Tuning a minibinder against Cmr5

The target is the CRISPR type III-B/RAMP module-associated protein Cmr5 from Dethiosulfovibrio.

Target sequence: MTVTREQCFAQRAFKAVSDRIDGFGGSDRDKKLKEYKSFVRSFPALIQSCGLAQALAFAISKNHGDVVEDLMATLDHQGNSQDFQESVRTCQLRDYMRKSREAMDAAGWVKRYADGLIEDKE

Starting minibinder: SSEKAKKLLDAYEAFRPDPEGDEEVANAYAEAVGDFVKSEEDFKKLGLSDAEAKAFKKQQENGAPTNQIAYLLHKQNGDKMLKALKKLKNS

The two are predicted to dock like this:
């Protein structure tokens, strides 16, 4: 029995989000977790409404390179964030459509685990 | 122009039944989109509302690649675009 793409995304997203949570520290930990969760919750819809290329650029502009990295980990993308963004900007339409569909699915798993693993605090 | 509208219609009719199929078909559609949409008015000619056309033009101005524009037009506005292009071809 082979592991499905959705099972792979789920496993990678769980690890990526878990590692992200463990990586936040210091006096600003709760603030950073809240900001990460908030952005991740909106990110799949952003990809759908603005397209993948613009969603990635927006995430970087809002200092959410962490969300882009966790998306890339879920996709098992080799290379750095700059290479990923360049590939999205320069690939041909068929590849762009595949990347966009996969990224939206992967972002959905990141969102699901952020919702499940990060507790809302007042 | 009518010629650009015919090019885009032909390319889109080839593309829309199997968007992930033939790479050359997809590239021809994306090229035709890039050739057609130069201004807000061009987006309106594709059946988009004033608000939609403004949003697409703003995306272009912010550096959105043509492939992203072509994808979003297909995904969000494909039926409207097809109907609008058929009207432009016949006029």
């Amino acid at each position: 029995m082979t592991v499905t793409r959705e099972q792979c995304f789920a496993q990678r997203a769980f690890k990526a989000v878990s590692d992200r949570i463990d990586g936040f520290g210091g006096s600003d930990r709760d603030k950073k977790l809240k900001e990460y969760k908030s952005f991740v919750r909106s990110f799949p819809a952003l990809i759908q409404s603005c397209g993948l290329a613009q969603a990635l650029a927006f995430a970087i502009s809002k200092n959410h390179g962490d969300v882009v990295e966790d998306l890339m980990a879920t996709l098992d993308h080799q290379g750095n964030s700059q290479d990923f963004q360049e590939s999205v900007r320069t690939c041909q339409l068929r590849d762009y459509m595949r990347k966009s569909r996969e990224a939206m699915d992967a972002a959905g798993w990141v969102k699901r685990y952020a919702d499940g693993l990060i507790e809302d605090k007042e | 122009s009518s010629e650009k509208a015919k090019k885009l219609l032909d390319a889109y009719e080839a593309f829309r039944p199997d968007p992930e199929g033939d790479e050359e078909v997809a590239n021809a559609y994306a090229e035709a989109v890039g050739d057609f949409v130069k201004s807000e008015e061009d987006f309106k000619k594709l059946g988009l509302s004033d608000a939609e056309a403004k949003a697409f033009k703003k995306q272009q101005e912010n550096g959105a690649p043509t492939n992203q524009i072509a994808y979003l037009l297909h995904k969000q506005n494909g039926d409207k675009m097809l109907k609008a292009l058929k009207k432009l071809k016949n006029s």

All structures and mutation effects described here are computer predictions, not measurements.

The first round makes Asp22Glu in a binder loop, and the result is computed to be neutral. Asp22 only grazes the target's Arg94, and the longer glutamate does the same, so the extra reach buys no salt bridge. The starting design remains the current lead.

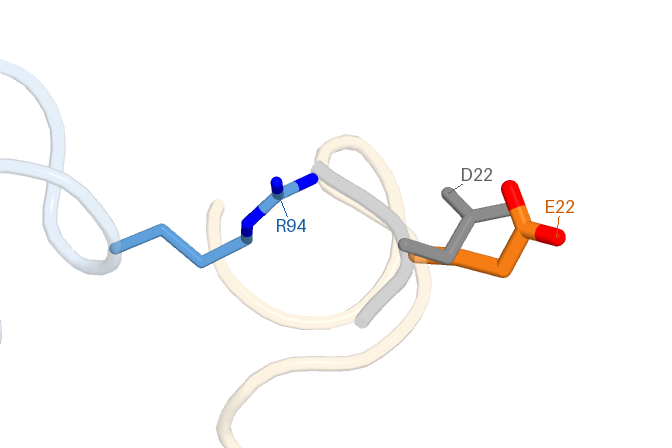
Asp22Glu near target Arg94, with the old side chain in gray, the new one in orange and target residues in blue. Each close-up shows one of several predicted models, with close polar atoms joined by dashes; the description keeps to bonds found in a majority of the models.

With Asn67Gln, in the binder's fifth helix, the design is expected to be a stronger binder. Asparagine hydrogen bonds to the target backbone at Cys91 and rests against Gln92 and Leu93. Glutamine keeps the Cys91 bond, adds bonds to the backbone of Val88 and Arg89, and lies against Leu93 and Tyr96. One more methylene probably lets the amide reach carbonyls at the end of a target helix. This becomes the current lead.

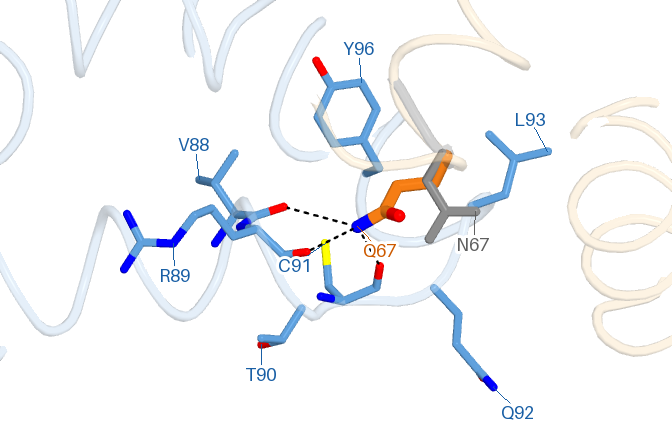
Asn67Gln with target Val88, Arg89, Cys91, Gln92, Leu93 and Tyr96.

Tyr71Ile, a turn further along the same helix, is computed to be unfavorable. Both side chains touch the target's Tyr96 and Met97, but with isoleucine the binder's Gln67 loses its bond to target Arg89, and its Leu72 leaves target Gly51. The broad ring may seat this helix better than a short, branched side chain. Tyr71 stays.

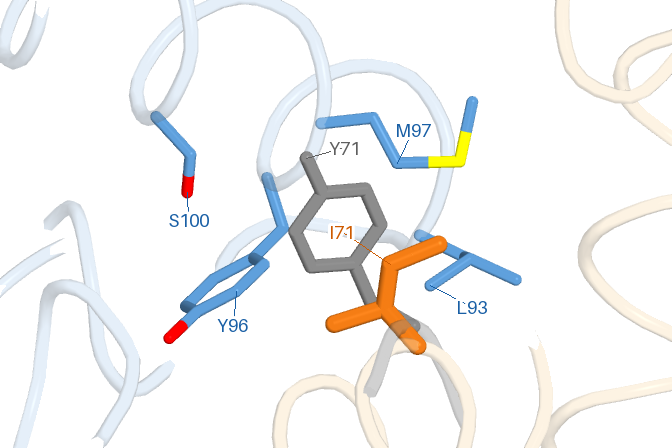
Tyr71Ile with target Leu93, Tyr96, Met97 and Ser100.

In the binder's second helix, Asn27Asp is expected to give a weaker binder. Asn27 sits against the target's Gln92, while the aspartate variant cannot be placed on the target with confidence. The shapes are nearly identical, which suggests that the added charge or the lost hydrogen bond donor matters. Asn27 is retained.

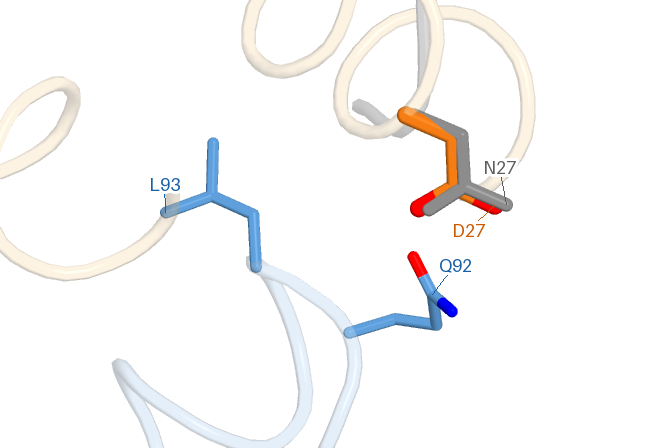
Asn27Asp beside target Gln92 and Leu93.

Back in the loop, Asp22Tyr is computed to be unfavorable and is dropped. Aspartate has only a glancing contact with target Arg94, yet tyrosine leaves the binding mode uncertain. So small a contact does not explain the result, though a bulky ring might disturb the loop.

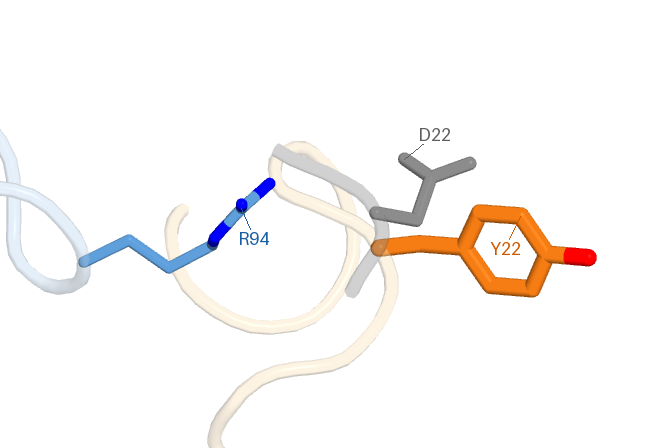
Asp22Tyr near target Arg94.

Next comes Gln59Gly in the binder's fourth helix, which is expected to make a much stronger binder. Glutamine merely brushes the target's Cys50 and Gln54, and glycine brushes only Gln54. Nearby, binder Gln68 trades a backbone hydrogen bond with target Gln54 for one with Leu52 and settles against Ala53. Removing the side chain may give this region room to fit, although the contacts hardly account for the size of the gain. The current lead now carries Gln59Gly/Asn67Gln.

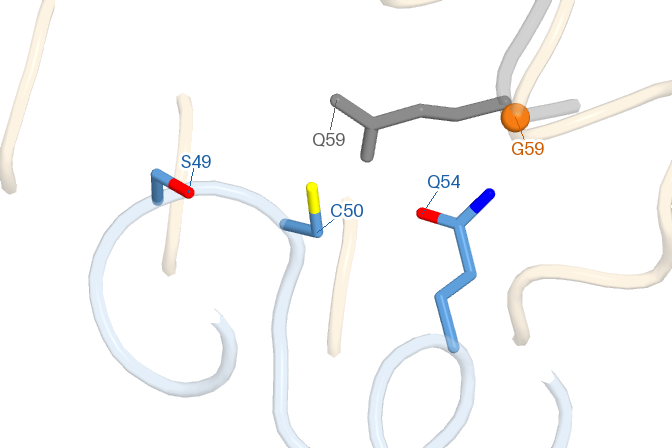
Gln59Gly with target Ser49, Cys50 and Gln54.

Gln67Asp is computed to be highly unfavorable. Glutamine bonds to the target backbone at Val88, Arg89 and Cys91, whereas the aspartate variant has no reliable placement. Aspartate is shorter and, when charged, has no hydrogen to offer a carbonyl oxygen, so it probably lacks both the reach and the chemistry. Gln67 stays.

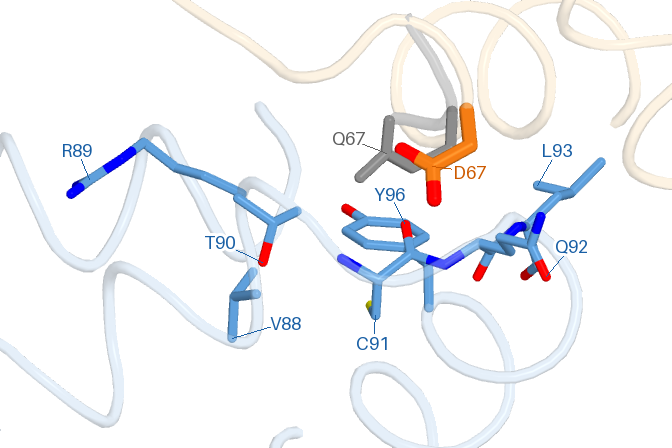
Gln67Asp, laid onto the earlier design's pose, with target Val88, Arg89, Cys91, Leu93 and Tyr96.

At the neighboring binder position, Gln68Glu is computed to be highly favorable. Glutamine hydrogen bonds to the target backbone at Cys50, Leu52 and Ala53. Glutamate shifts these bonds to Leu52, Ala53 and Gln54 and also engages the Gln54 side chain. It keeps the hydrogen bond to target Tyr96 and the packing against Gly51, Ala53 and Tyr96, while binder Leu72 gains contact with target Cys50.

Target residues 52 to 54 begin a helix, where exposed backbone NH groups and a partial positive charge make a natural home for a carboxylate. That likely explains the gain, and Glu68 joins the current lead.

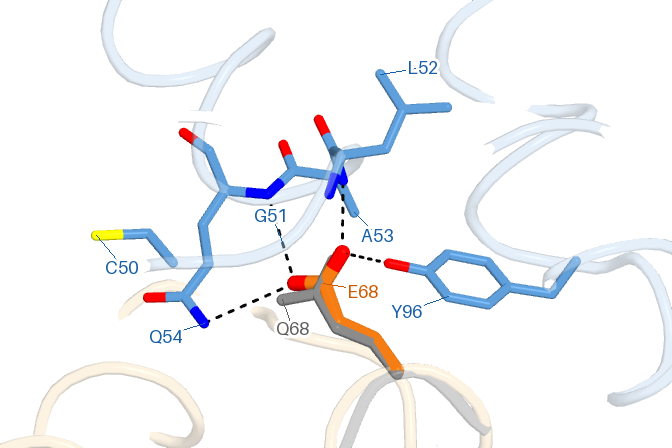
Gln68Glu with target Cys50 through Gln54 and Tyr96.

Shortening a binder loop residue with Glu20Asp leaves predicted binding about the same. Either acid forms a salt bridge with the target's Arg101, whose long, flexible side chain can presumably accommodate both. The current lead keeps Glu20.

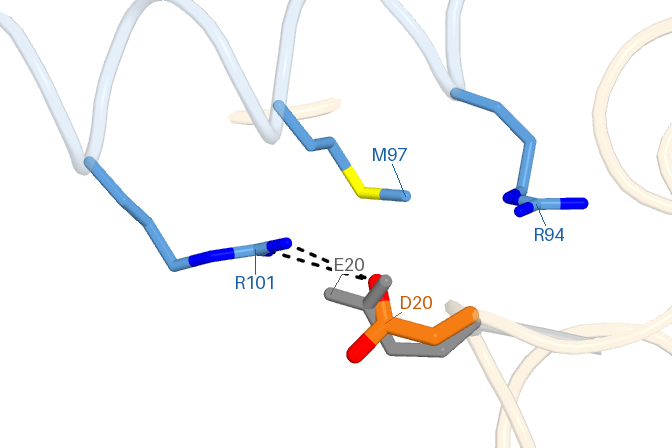
Glu20Asp with target Arg94, Met97 and Arg101.

The Glu68Leu variant is expected to be a far weaker binder. Leucine's side chain can make none of glutamate's hydrogen bonds to the target's helix tip or Tyr96, and no dependable arrangement of the complex emerges. Hydrophobic bulk seems a poor substitute, and the mutation is dropped.

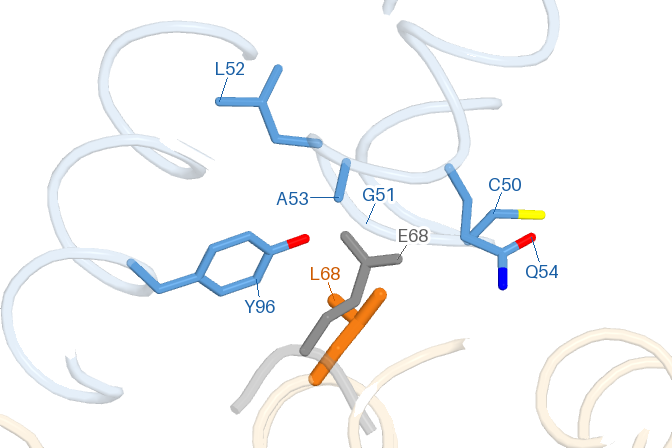
Glu68Leu with target Cys50 through Gln54 and Tyr96.

Glu68Thr is computed to be strongly unfavorable. Of glutamate's contacts, threonine retains only the packing against target Tyr96, its hydroxyl apparently too close to the binder backbone to reach the helix tip. The binder's Ala64 and Pro65 also come away from target Gln54 and Ala53. New packing by binder Glu20 at the other end of the interface does not compensate, so Glu68 stays.

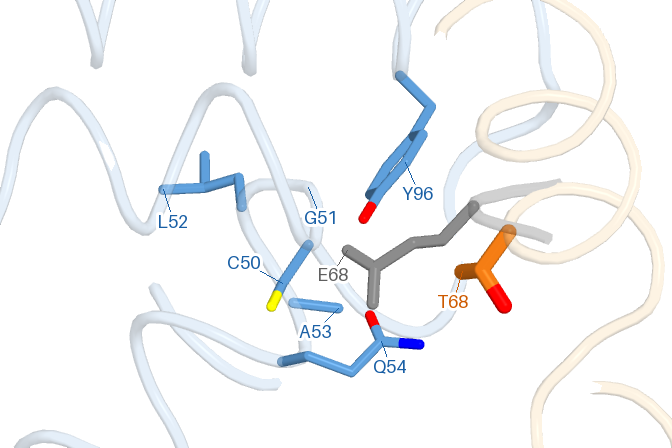
Glu68Thr with target Cys50 through Gln54 and Tyr96.

With Glu68Ile, the design is again expected to be a much weaker binder, and it is set aside. Isoleucine touches only target Tyr96, and the surrounding contacts shift just as they do with threonine. A polar and a nonpolar branched residue giving the same picture points to the missing carboxylate as the shared cause.

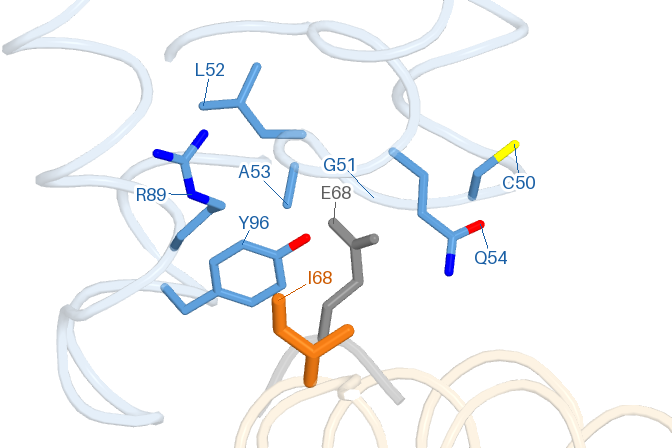
Glu68Ile with target Cys50 through Gln54, Arg89 and Tyr96.

Glu68His is computed to be very unfavorable too. Histidine does hydrogen bond to the target's Gln54, Tyr96 and Cys50 backbone, but it loses glutamate's bonds to the backbone of Leu52, Ala53 and Gln54. Binder Ala64 and Pro65 again lose their hold on that helix. Hydrogen bonding alone appears insufficient without the right charge and geometry, and glutamate is kept.

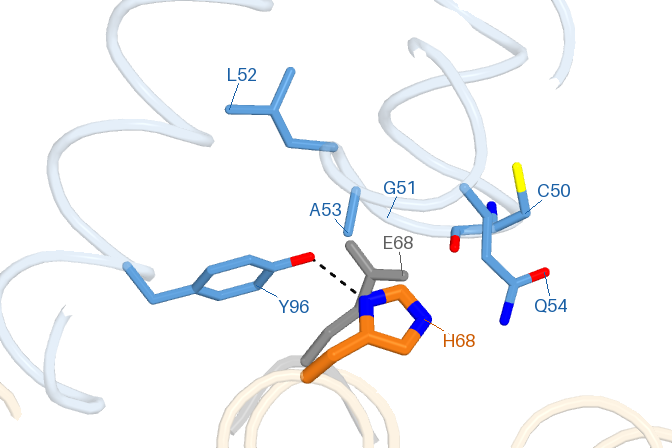
Glu68His with target Cys50 through Gln54 and Tyr96.

Removing the side chain with Glu68Gly is expected to produce a far weaker binder. Glycine scarcely reaches target Tyr96 and leaves the helix tip without a partner. The binder's Gln67 also loses its bond to target Val88, and Leu72 its contact with Gly51, suggesting that glutamate helps hold its neighbors in place. The current lead is unchanged.

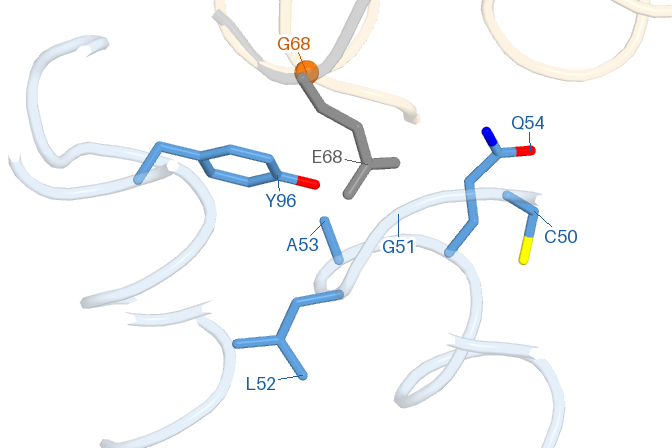
Glu68Gly with target Cys50 through Gln54 and Tyr96.

In the binder's second helix, Ala30Val is computed to be neutral. Alanine and valine both lie against target Leu93. Any benefit from the larger side chain may be offset by contacts lost elsewhere, including binder Ala26 with target Arg94 and binder Asn27 with target Gln92. Ala30 stays.

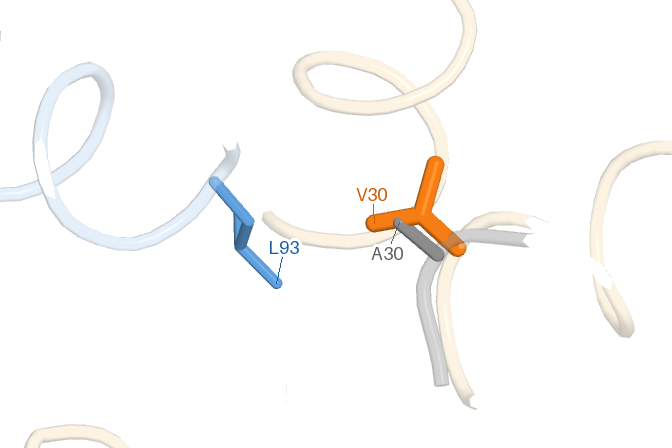
Ala30Val against target Leu93.

Phe15Leu, in the binder's first helix, is expected to bind about as well as the current lead. Phenylalanine covers the target's Leu93 and Met97, while leucine only skims Met97. Binder Glu20 picks up contact with Met97 and takes over Gly21's backbone bond to target Arg94, which may make up the difference. The mutation is not carried forward.

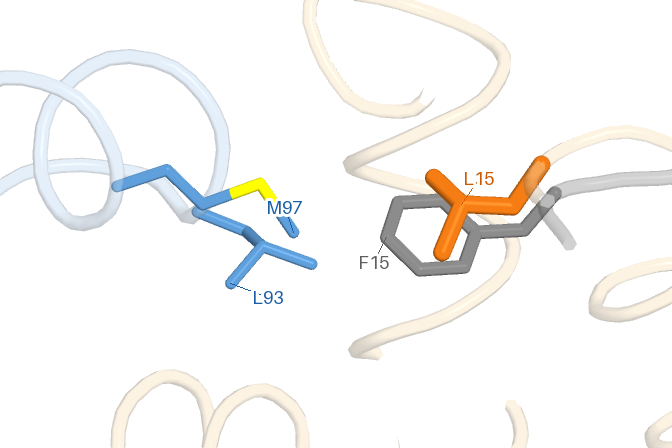
Phe15Leu with target Leu93 and Met97.

Ala26Trp is computed to be highly unfavorable. The small alanine on the binder's second helix fits against target Leu93 and Arg94, and with tryptophan the complex can no longer be modelled confidently. There is probably no room for a large ring here, and alanine remains.

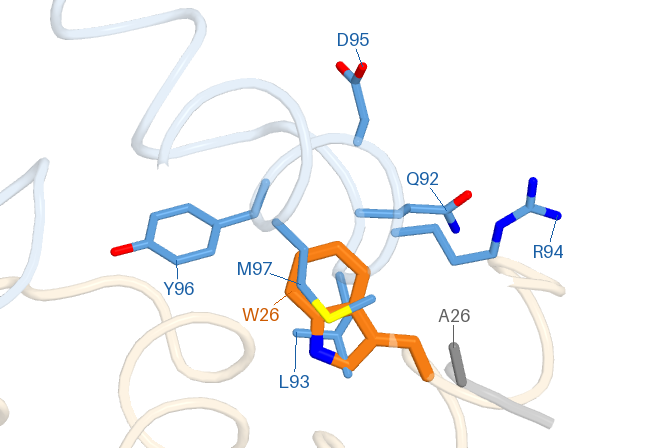
Ala26Trp, laid onto the earlier design's pose, with target Gln92 through Met97.

One position along, Asn27Lys is expected to be a much weaker binder and is dropped. In the current lead, Asn27 both touches and hydrogen bonds to target Gln92, while the lysine variant has no trustworthy placement. Since aspartate is also unfavorable, the site seems to prefer a compact, neutral amide to either charge.

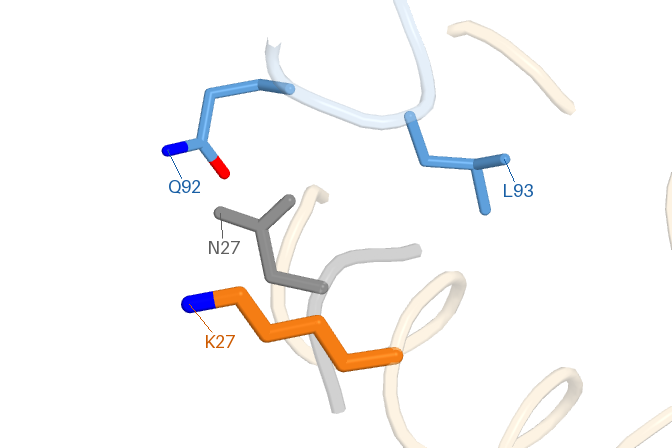
Asn27Lys beside target Gln92 and Leu93.

Pro65Ile, in the loop before the binder's fifth helix, is computed to be unfavorable. Proline contacts the target's Ala53 and Arg89, and isoleucine keeps only Arg89. Binder Gln67 loses its bonds to the backbone of target Val88 and Arg89, and binder Glu68 loses one to target Gln54. The rigid proline may help aim both residues, and it stays.

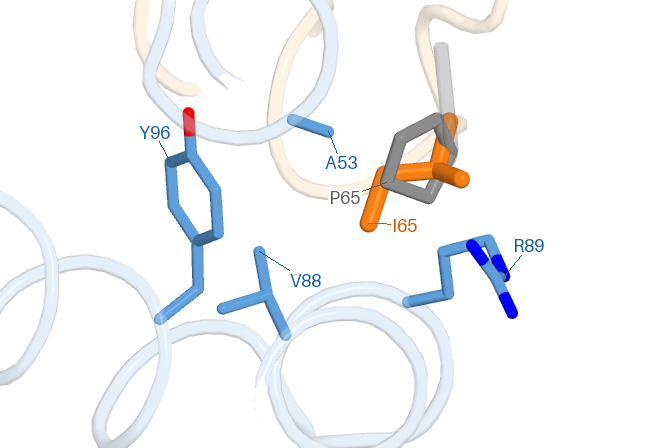
Pro65Ile with target Ala53, Val88, Arg89 and Tyr96.

The best design overall is Gln59Gly/Asn67Gln/Gln68Glu. It is expected to be a much stronger binder than the starting sequence, and its interface is predicted with confidence.

Final minibinder: SSEKAKKLLDAYEAFRPDPEGDEEVANAYAEAVGDFVKSEEDFKKLGLSDAEAKAFKKGQENGAPTQEIAYLLHKQNGDKMLKALKKLKNS

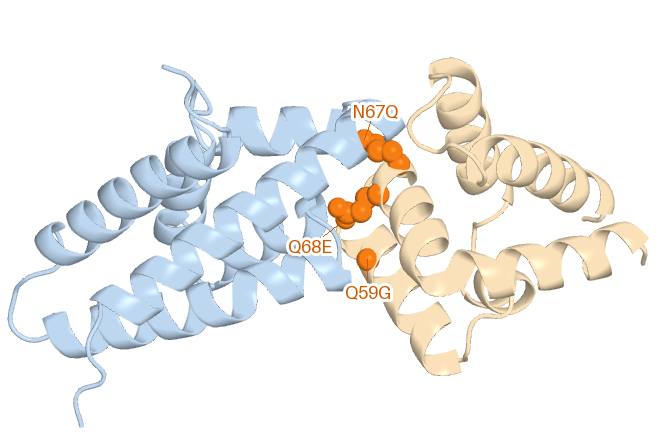
The final complex, with the target in pale blue, the binder in pale orange and side chains that differ from the start as orange spheres.

Against Cmr5, the predictions above all favor side chains matched to the target's exposed backbone. Binder position 67 does best with glutamine, long enough to donate hydrogen bonds around target Val88, Arg89 and Cys91. Position 68 does best with glutamate, which caps the target helix at Leu52 to Gln54 and bonds to Tyr96. Glycine at 59 and proline at 65 appear to support this arrangement.

Around that core, the modelled binder covers the target's Leu93, Tyr96 and Met97, favoring tyrosine at 71 and a small residue at 26. Asparagine at 27 suits target Gln92, and either acid at 20 pairs with target Arg101. Valine at 30, leucine at 15 and glutamate at 22 are tolerated without gain. The predictions argue against aspartate at 67, hydrophobic, short or histidine replacements at 68, charge at 27, isoleucine at 65 or 71, and bulky rings at 22 or 26.